# A nanobody against a Blastochloris DUF86 protein

This site on the DUF86 domain-containing protein from Blastochloris mixes nonpolar patches with acidic and basic side chains, spread over helices and loops. A binder has to cover the greasy surface without stranding the charges beside it. All structures and binding effects here were computed, and none was measured.

Target sequence: MSGRTTVDFLTDARDHCLMLADRARDVAPAAFAVDEVRLQSAIYCVLVIGEAMNRVPKEVRTLVPEVAWEPAIAMRNRLVHAYWLADPEIVFRVAADDAPKLAGQLDRLILRLS

Starting nanobody, the initial running best: QVKLEESGGGLVQAGGSLRLSCAASERFLGIPTMAWFRQAPGAEREFVAVINSNGRKIYYADSVKGRFTISRDNAKVTVYLQMNNLKREDTAVYFCAVSLIGLLSRDPSEYDYWGQGTQVTVSS

In silico complex, binder last:
């Protein structure tokens, strides 16, 4: 197998959205905030999601402009340089609310391109 | 691209009130930290108020505490600043700011997106 394709990057993003959602499943926000391993795992997922989405060609992004391309990429960029400033409440809300939606959107795009 | 747009500025007499609004053109991931800053002519941009993701943590600059109230409407991705009992020293351009990941901060360098600003002028 050679090279990473657009579908590969979309799959990486989708899979990490699912993992990110799992990190917030059945957890109160306060418990999430003090669970260092869970929080670090969630932040890692956000980094991968944003990087993988950044690797998707812009013409592919225009097929589903409702997907939060820029917000995901921007959050990843900020975390790379300032992870110590990350508010666990923001990460929790991304994991609980945005990640499941994004996973579904990316899954449908993957099917469309396959 | 995400844009922040302030509104509600204007000319008001001392002792009067204004309500500023700031709306995002598109959504962010999560519910970001939002803040207001202001800049008077010839001065550094200064912190006014900040509100966290869930609205439970709110901080004000000492100079506005008790007179200004920050609030947010997450359904519309909007932050507000209710300014009461306005004084001449409140005259400034008011800027809305968003931190994508952020802790509550008085430091402008910690914010990722900024609005264009709205002028507030308090006359005697």
């Amino acid at each position: 197998m050679s090279g990473r394709t657009t579908v590969d990057f979309l799959t990486d993003a989708r899979d990490h959205c699912l993992m990110l959602a799992d990190r917030a499943r059945d957890v109160a926000p306060a418990a999430f905030a003090v669970d260092e391993v869970r929080l670090q795992s969630a932040i890692y997922c956000v980094l991968v999601i944003g990087e993988a989405m950044n690797r998707v060609p812009k013409e592919v992004r225009t097929l589903v402009p409702e997907v939060a391309w820029e917000p995901a990429i921007a959050m990843r960029n900020r975390l790379v340089h300032a992870y110590w400033l990350a508010d666990p409440e923001i990460v929790f809300r991304v994991a609980a609310d945005d990640a499941p939606k994004l996973a579904g959107q990316l899954d449908r795009l993957i099917l469309r391109l396959s | 691209q995400v844009k922040l747009e302030e509104s509600g500025g204007g000319l008001v007499q001392a002792g009067g009130s204004l309500r500023l609004s700031c709306a995002a053109s598109e959504r962010f991931l999560g519910i970001p930290t939002m803040a207001w800053f202001r800049q008077a002519p010839g001065a550094e941009r200064e912190f006014v108020a900040v509100i966290n993701s869930n609205g439970r943590k709110i901080y004000y600059a000492d100079s506005v505490k008790g007179r200004f109230t920050i609030s947010r409407d997450n359904a519309k991705v909007t932050v507000y600043l209710q300014m009461n009992n306005l004084k001449r020293e409140d005259t400034a351009v008011y800027f809305c700011a968003v931190s994508l990941i952020g802790l509550l901060s008085r430091d402008p360098s910690e914010y990722d997106y900024w609005g264009q600003g709205t002028q507030v002028t308090v006359s005697s």

Residues are numbered sequentially along each chain, without an antibody scheme. All changes are in the binder, and the residues they contact are the target's.

## 1. S53W

S53, in CDR2, lay against target E89. Tryptophan here was predicted to be neutral and was not kept. It hydrogen-bonded to E89 and reached R93, but binder I31, N54 and I101 lost contact with R93, E89 and A82, respectively, perhaps cancelling the gain.

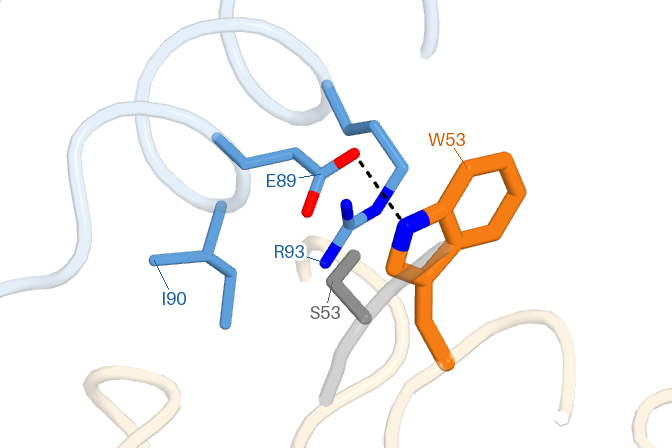
S53W near target E89, I90 and R93, with the old side chain gray, the new one orange and the target blue. These views use one predicted model apiece and draw its polar contacts as dashes; some don't hold up in repeat predictions, and the text doesn't count them.

## 2. L29M + I101G

CDR1's L29 nestled among target P71, A72, M75, V94 and D98. CDR3's I101 touched R78, L79, A82 and A86 and made a backbone hydrogen bond with D87. The mutant was predicted to bind much more weakly, with no reliable pose. Stripping away the isoleucine side chain is a plausible cause, though neither change was isolated.

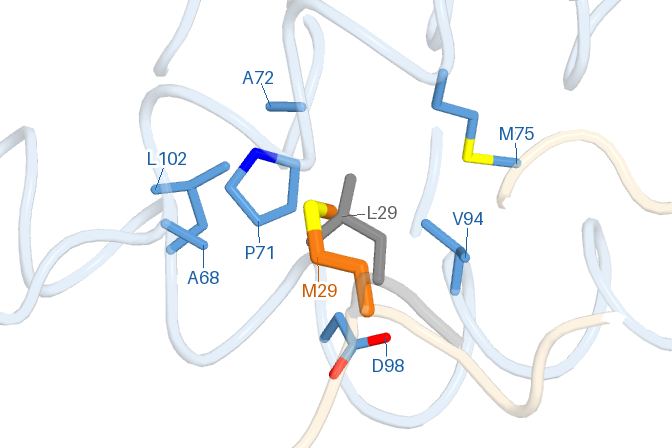
L29M among target P71, A72, M75, V94 and D98.

## 3. L29W + S99N

L29 sat in that same mostly nonpolar pocket, while CDR3's S99 only grazed target I90. This pair was predicted to be beneficial and became the running best.

W29 kept the leucine's partners and added I49 and L102, whereas N99 merely brushed R78. Binder V2 gained a backbone hydrogen bond to E70, and S53 and N54 eased away from E89. Fuller occupation of the pocket is the likeliest explanation, but the asparagine may have contributed.

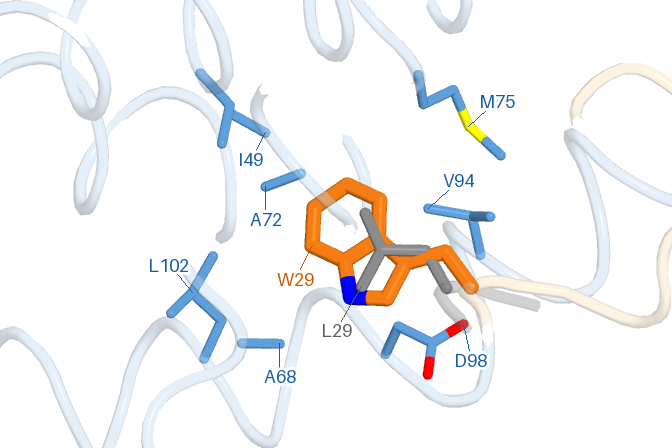
L29W among target I49, A72, M75, V94 and L102.

## 4. G102P

G102, in CDR3, lightly touched target D87 and I90. Proline was predicted to be strongly deleterious, and no dependable pose emerged. Its ring restricts the backbone, which may have kept neighboring I101 from pairing with D87.

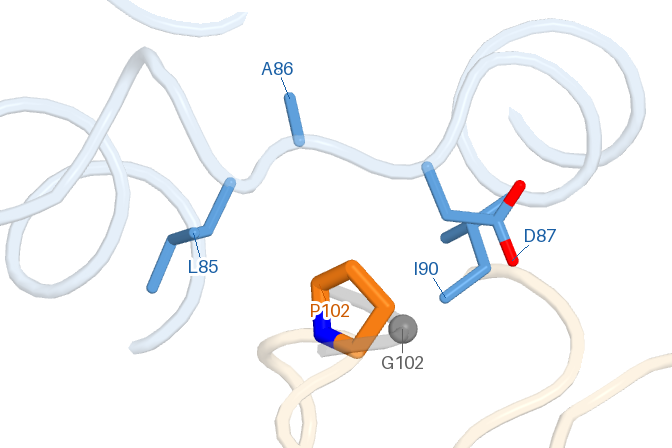
G102P beside target L85, A86, D87 and I90.

## 5. G30T

The backbone of CDR1's G30 hydrogen-bonded to target D98. With threonine, predicted binding was far weaker and the complex could not be modelled confidently. A branched side chain probably interfered with this close approach to the helix.

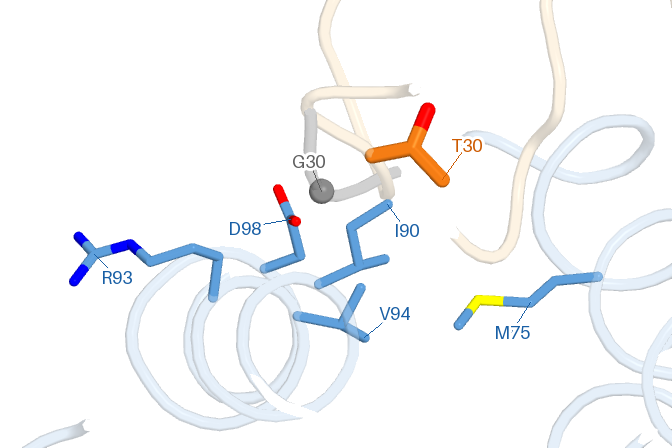
G30T near target R93, V94 and D98.

## 6. G30I + T33I

G30 supplied the bond to target D98, and nearby T33 skimmed I90. The two isoleucines were predicted to be highly deleterious, leaving the pose uncertain. Given the threonine result, losing the glycine could have been enough.

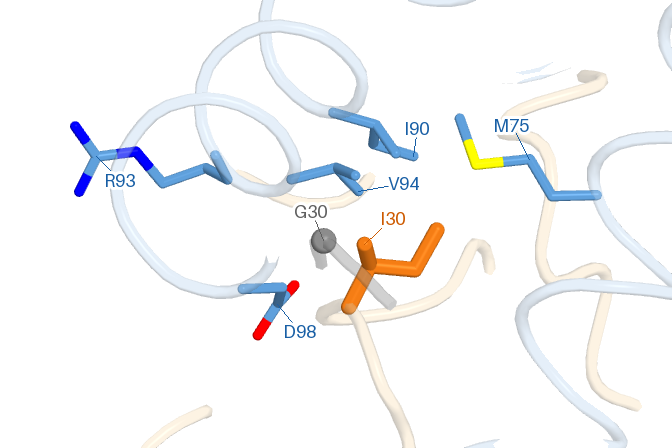
G30I near target M75, V94 and D98.

## 7. L103I + D112E

In CDR3, L103 rested on target L85 and D112 formed a salt bridge with R78. These conservative changes were predicted to be neutral and were not retained. Both interactions survived, suggesting some tolerance of shape, although binder I101 lost touch with L85 and E110 lost its backbone hydrogen bond to R78.

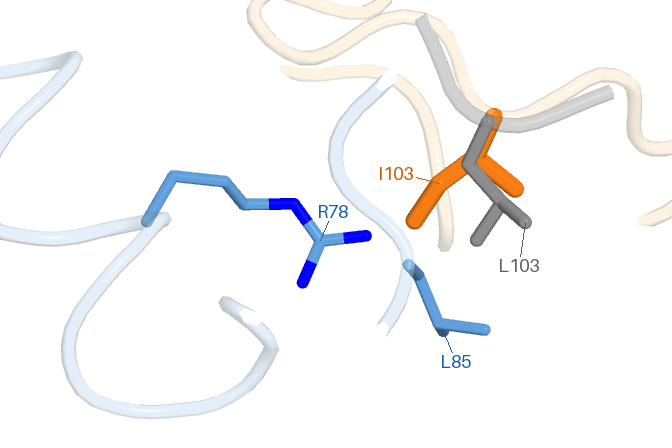
L103I beside target R78 and L85.

## 8. G30L + P32L

G30 was bonded to target D98, while P32 had only glancing contact with I90. The mutant was predicted to bind far more weakly and had no credible pose. Crowding at position 30 again seems likely, and removing the proline may also have loosened CDR1.

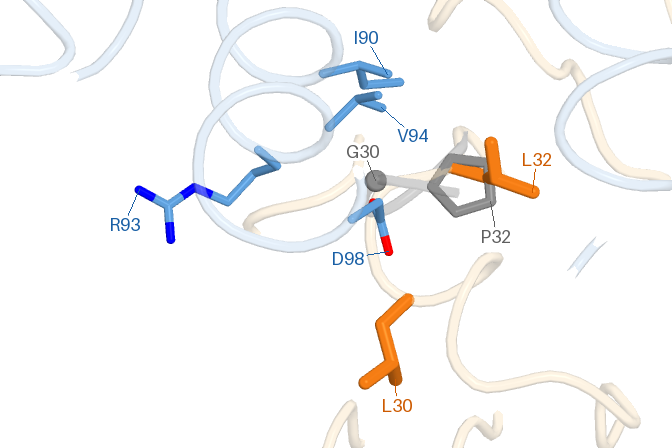
G30L + P32L laid onto the earlier design's pose, near target I90, R93, V94 and D98.

## 9. S53W

In the running best, which now carried W29 and N99, S53 scarcely reached target E89. This time tryptophan was predicted to tighten binding, and it was carried forward.

W53 hydrogen-bonded to E89 and lay against R93, while binder V2 settled closer against E70. An indole suits this pair of charges, offering an NH to the acid and an aromatic face to the arginine. The contacts it had displaced in mutant 1 were already faint or absent, so it may have had less to lose.

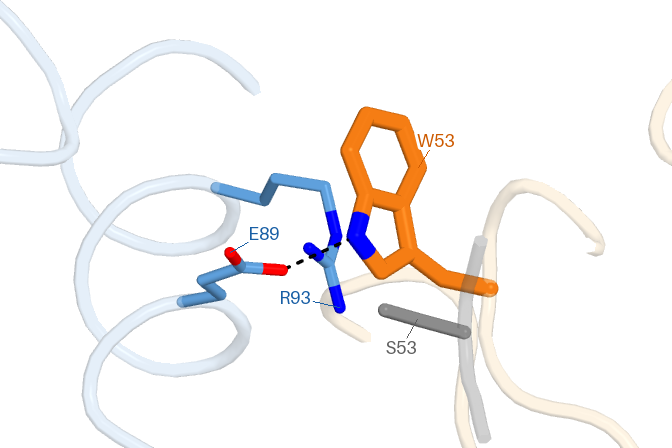
S53W beside target E89 and R93.

## 10. I58T + S109E

Neither CDR2's I58 nor CDR3's S109 had a stable partner on the target. The predicted effect was neutral, and the running best stood. The new side chains also stayed clear of the interface.

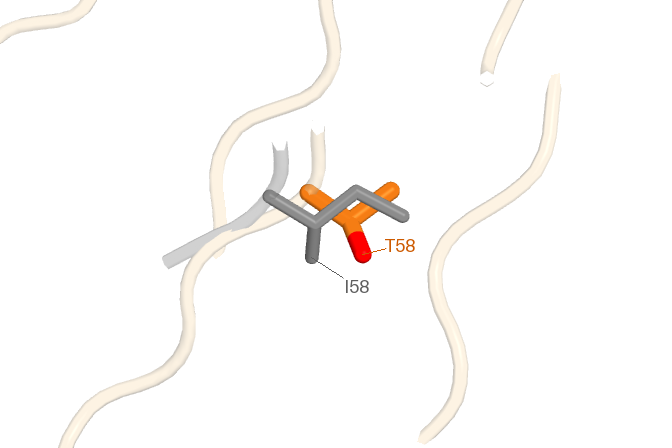
I58T, with no target residue close enough to draw.

## 11. G30S

G30's backbone now hydrogen-bonded to both target R93 and D98. Serine was predicted to be severely deleterious, with no trustworthy pose. Since even this small residue was not tolerated, the position probably needs glycine's minimal size or unusual backbone freedom.

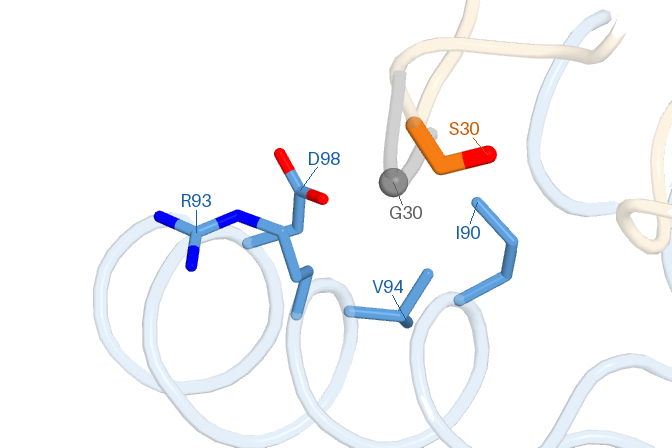
G30S near target I90, R93, V94 and D98.

## 12. I101V + Y113L

I101 touched target R78, L79, L85 and A86, and CDR3's Y113 hydrogen-bonded to E70. Predicted binding fell sharply.

V101 kept the backbone bond with D87 but no longer reached L85. L113 found no lasting partner, and binder V2 also let go of E70. Reduced nonpolar burial and the release of E70 could both have mattered.

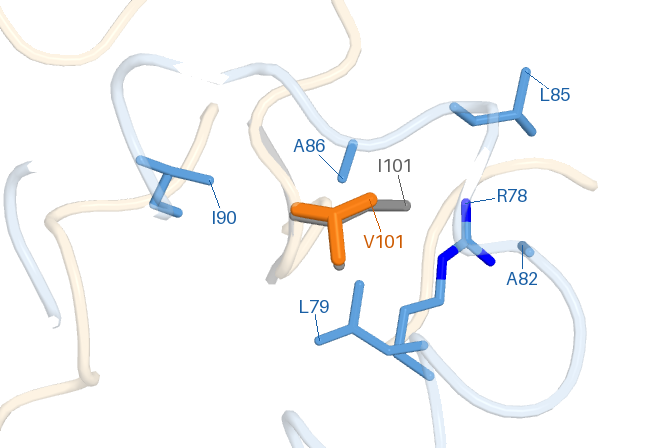
I101V among target R78, L79, L85 and A86.

## 13. I58T

I58, which had no regular target contact, was changed alone. The mutant was predicted to be neutral and was set aside. Threonine likewise engaged nothing, consistent with a position outside the interface.

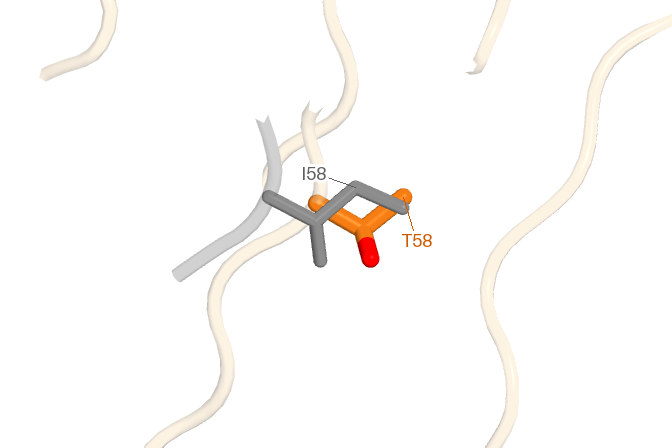
I58T, with no target residue in drawing range.

## 14. W53S + D112Y

W53 engaged target E89 and R93, and D112 paired with R78. The mutant was predicted to bind much more weakly.

S53 only brushed E89, and Y112 traded the salt bridge for contact with A74. Binder E110 lost its backbone bond to R78, and V2 loosened against E70. The reversion undid an earlier predicted gain, so the missing charge cannot take all the blame.

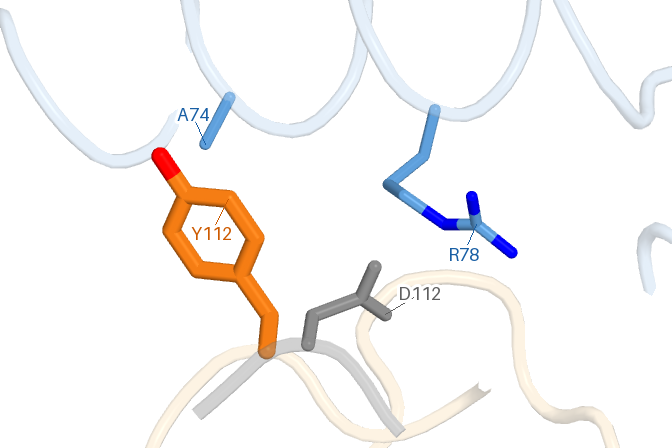
D112Y beside target A74 and R78.

## 15. S109E

S109 had no persistent target contact. Glutamate alone was predicted to be neutral and was not adopted. Binder Y113 moved against E70, but the new acid found no steady partner, which probably explains its lack of effect.

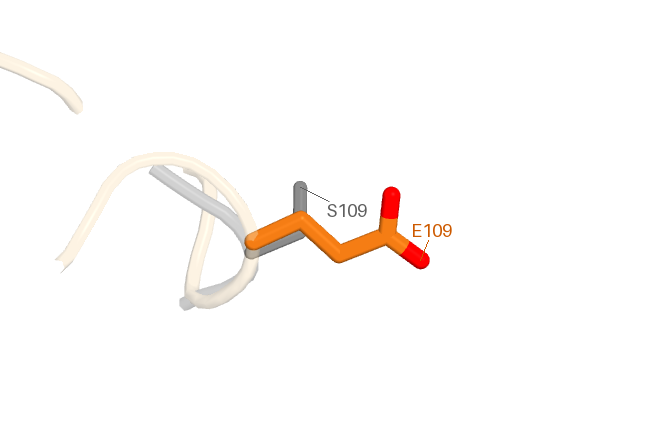
S109E, with no target residue near enough to show.

## 16. Y113F

Y113 hydrogen-bonded to target E70. Removing its hydroxyl was predicted to be deleterious. F113 lay against A74 instead, while binder W53 gained contact with E89 and I90, and I101 with A82. This extra packing apparently could not replace the hydrogen bond.

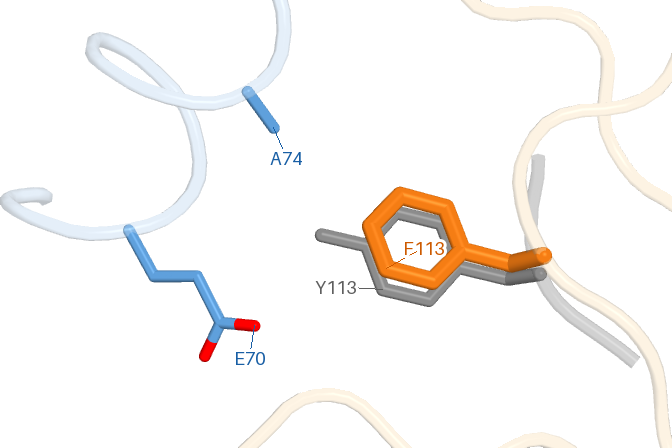
Y113F beside target E70 and A74.

## 17. P32F + E110S

P32 grazed target I90, while CDR3's E110 held R78 through a salt bridge and a backbone hydrogen bond. The pair was predicted to be strongly deleterious and gave no convincing pose. Either a distorted CDR1 or the lost charge could have been responsible.

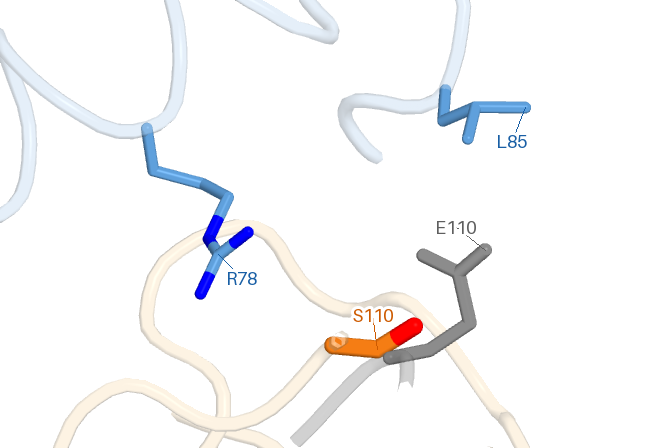
E110S near target R78 and L85.

## 18. I31R + S109E

CDR1's I31 lightly touched target I90 and R93, and S109 had no steady partner. Far weaker binding was predicted.

R31 grazed only I90, and E109 brushed R78. Binder W53 gained contact with I90, but V2 came away from E70. Because S109E alone was predicted to be neutral, the arginine is the likelier cause, perhaps through repulsion from R93.

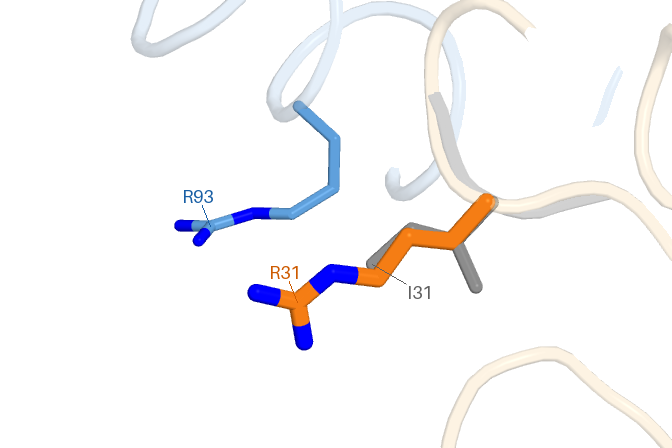
I31R near target R93.

## 19. L103G

L103 rested on target L85. Glycine was predicted to weaken binding. It made only faint contact with L85 and D87, and binder E110 lost its salt bridge to R78, despite gains elsewhere that included a hydrogen bond from N99 to R78. Since isoleucine was tolerated in mutant 7, nonpolar bulk here probably covers L85 and steadies the loop.

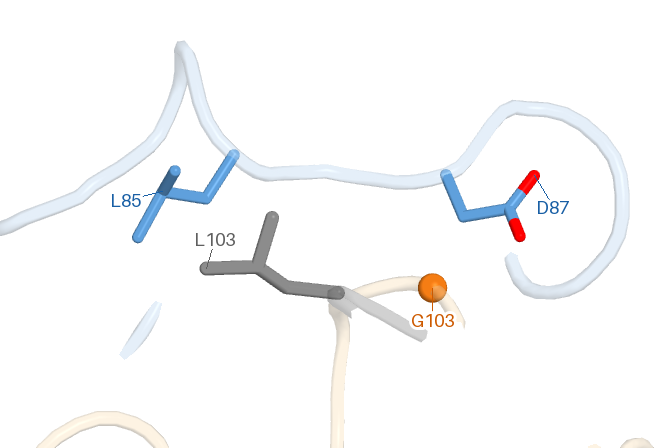
L103G near target L85 and D87.

## What the predictions favor

The overall best was mutant 9, carrying L29W + S53W + S99N. It was predicted to bind much more tightly than the start, with moderate confidence in the modelled interface.

Final sequence: QVKLEESGGGLVQAGGSLRLSCAASERFWGIPTMAWFRQAPGAEREFVAVINWNGRKIYYADSVKGRFTISRDNAKVTVYLQMNNLKREDTAVYFCAVNLIGLLSRDPSEYDYWGQGTQVTVSS

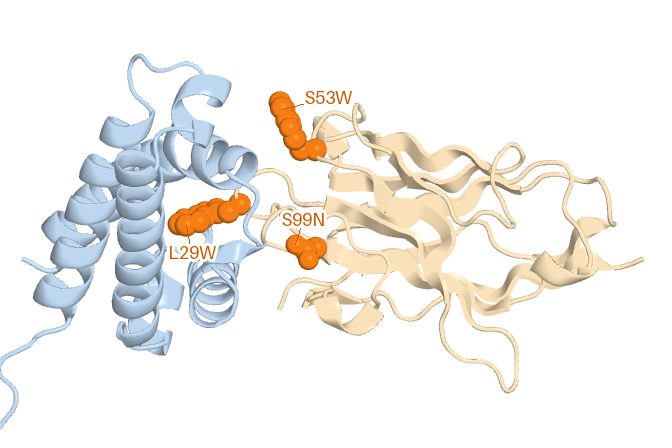
The final complex, with the target pale blue, the binder pale orange and side chains that differ from the start as orange spheres.

In CDR1, the predictions favor a large aromatic at binder position 29, filling the pocket around target M75, V94 and L102, followed by glycine at 30, whose backbone meets R93 and D98. In CDR2, they favor tryptophan at 53 against target E89 and R93, although its predicted benefit appeared only alongside W29 and N99.

In CDR3, they favor nonpolar bulk at 101 and 103, around target L79 and L85, and tyrosine at 113 to bond with E70. Acids at 110 and 112 suit target R78, though neither was removed alone. Positions 58 and 109 offered no predicted gain.

The changes to avoid are any side chain at 30, proline at 102, glycine at 103, loss of the hydroxyl at 113 and, probably, a positive charge at 31. Changes that shrink 101 or replace P32 also call for caution, although they were only tested in combination.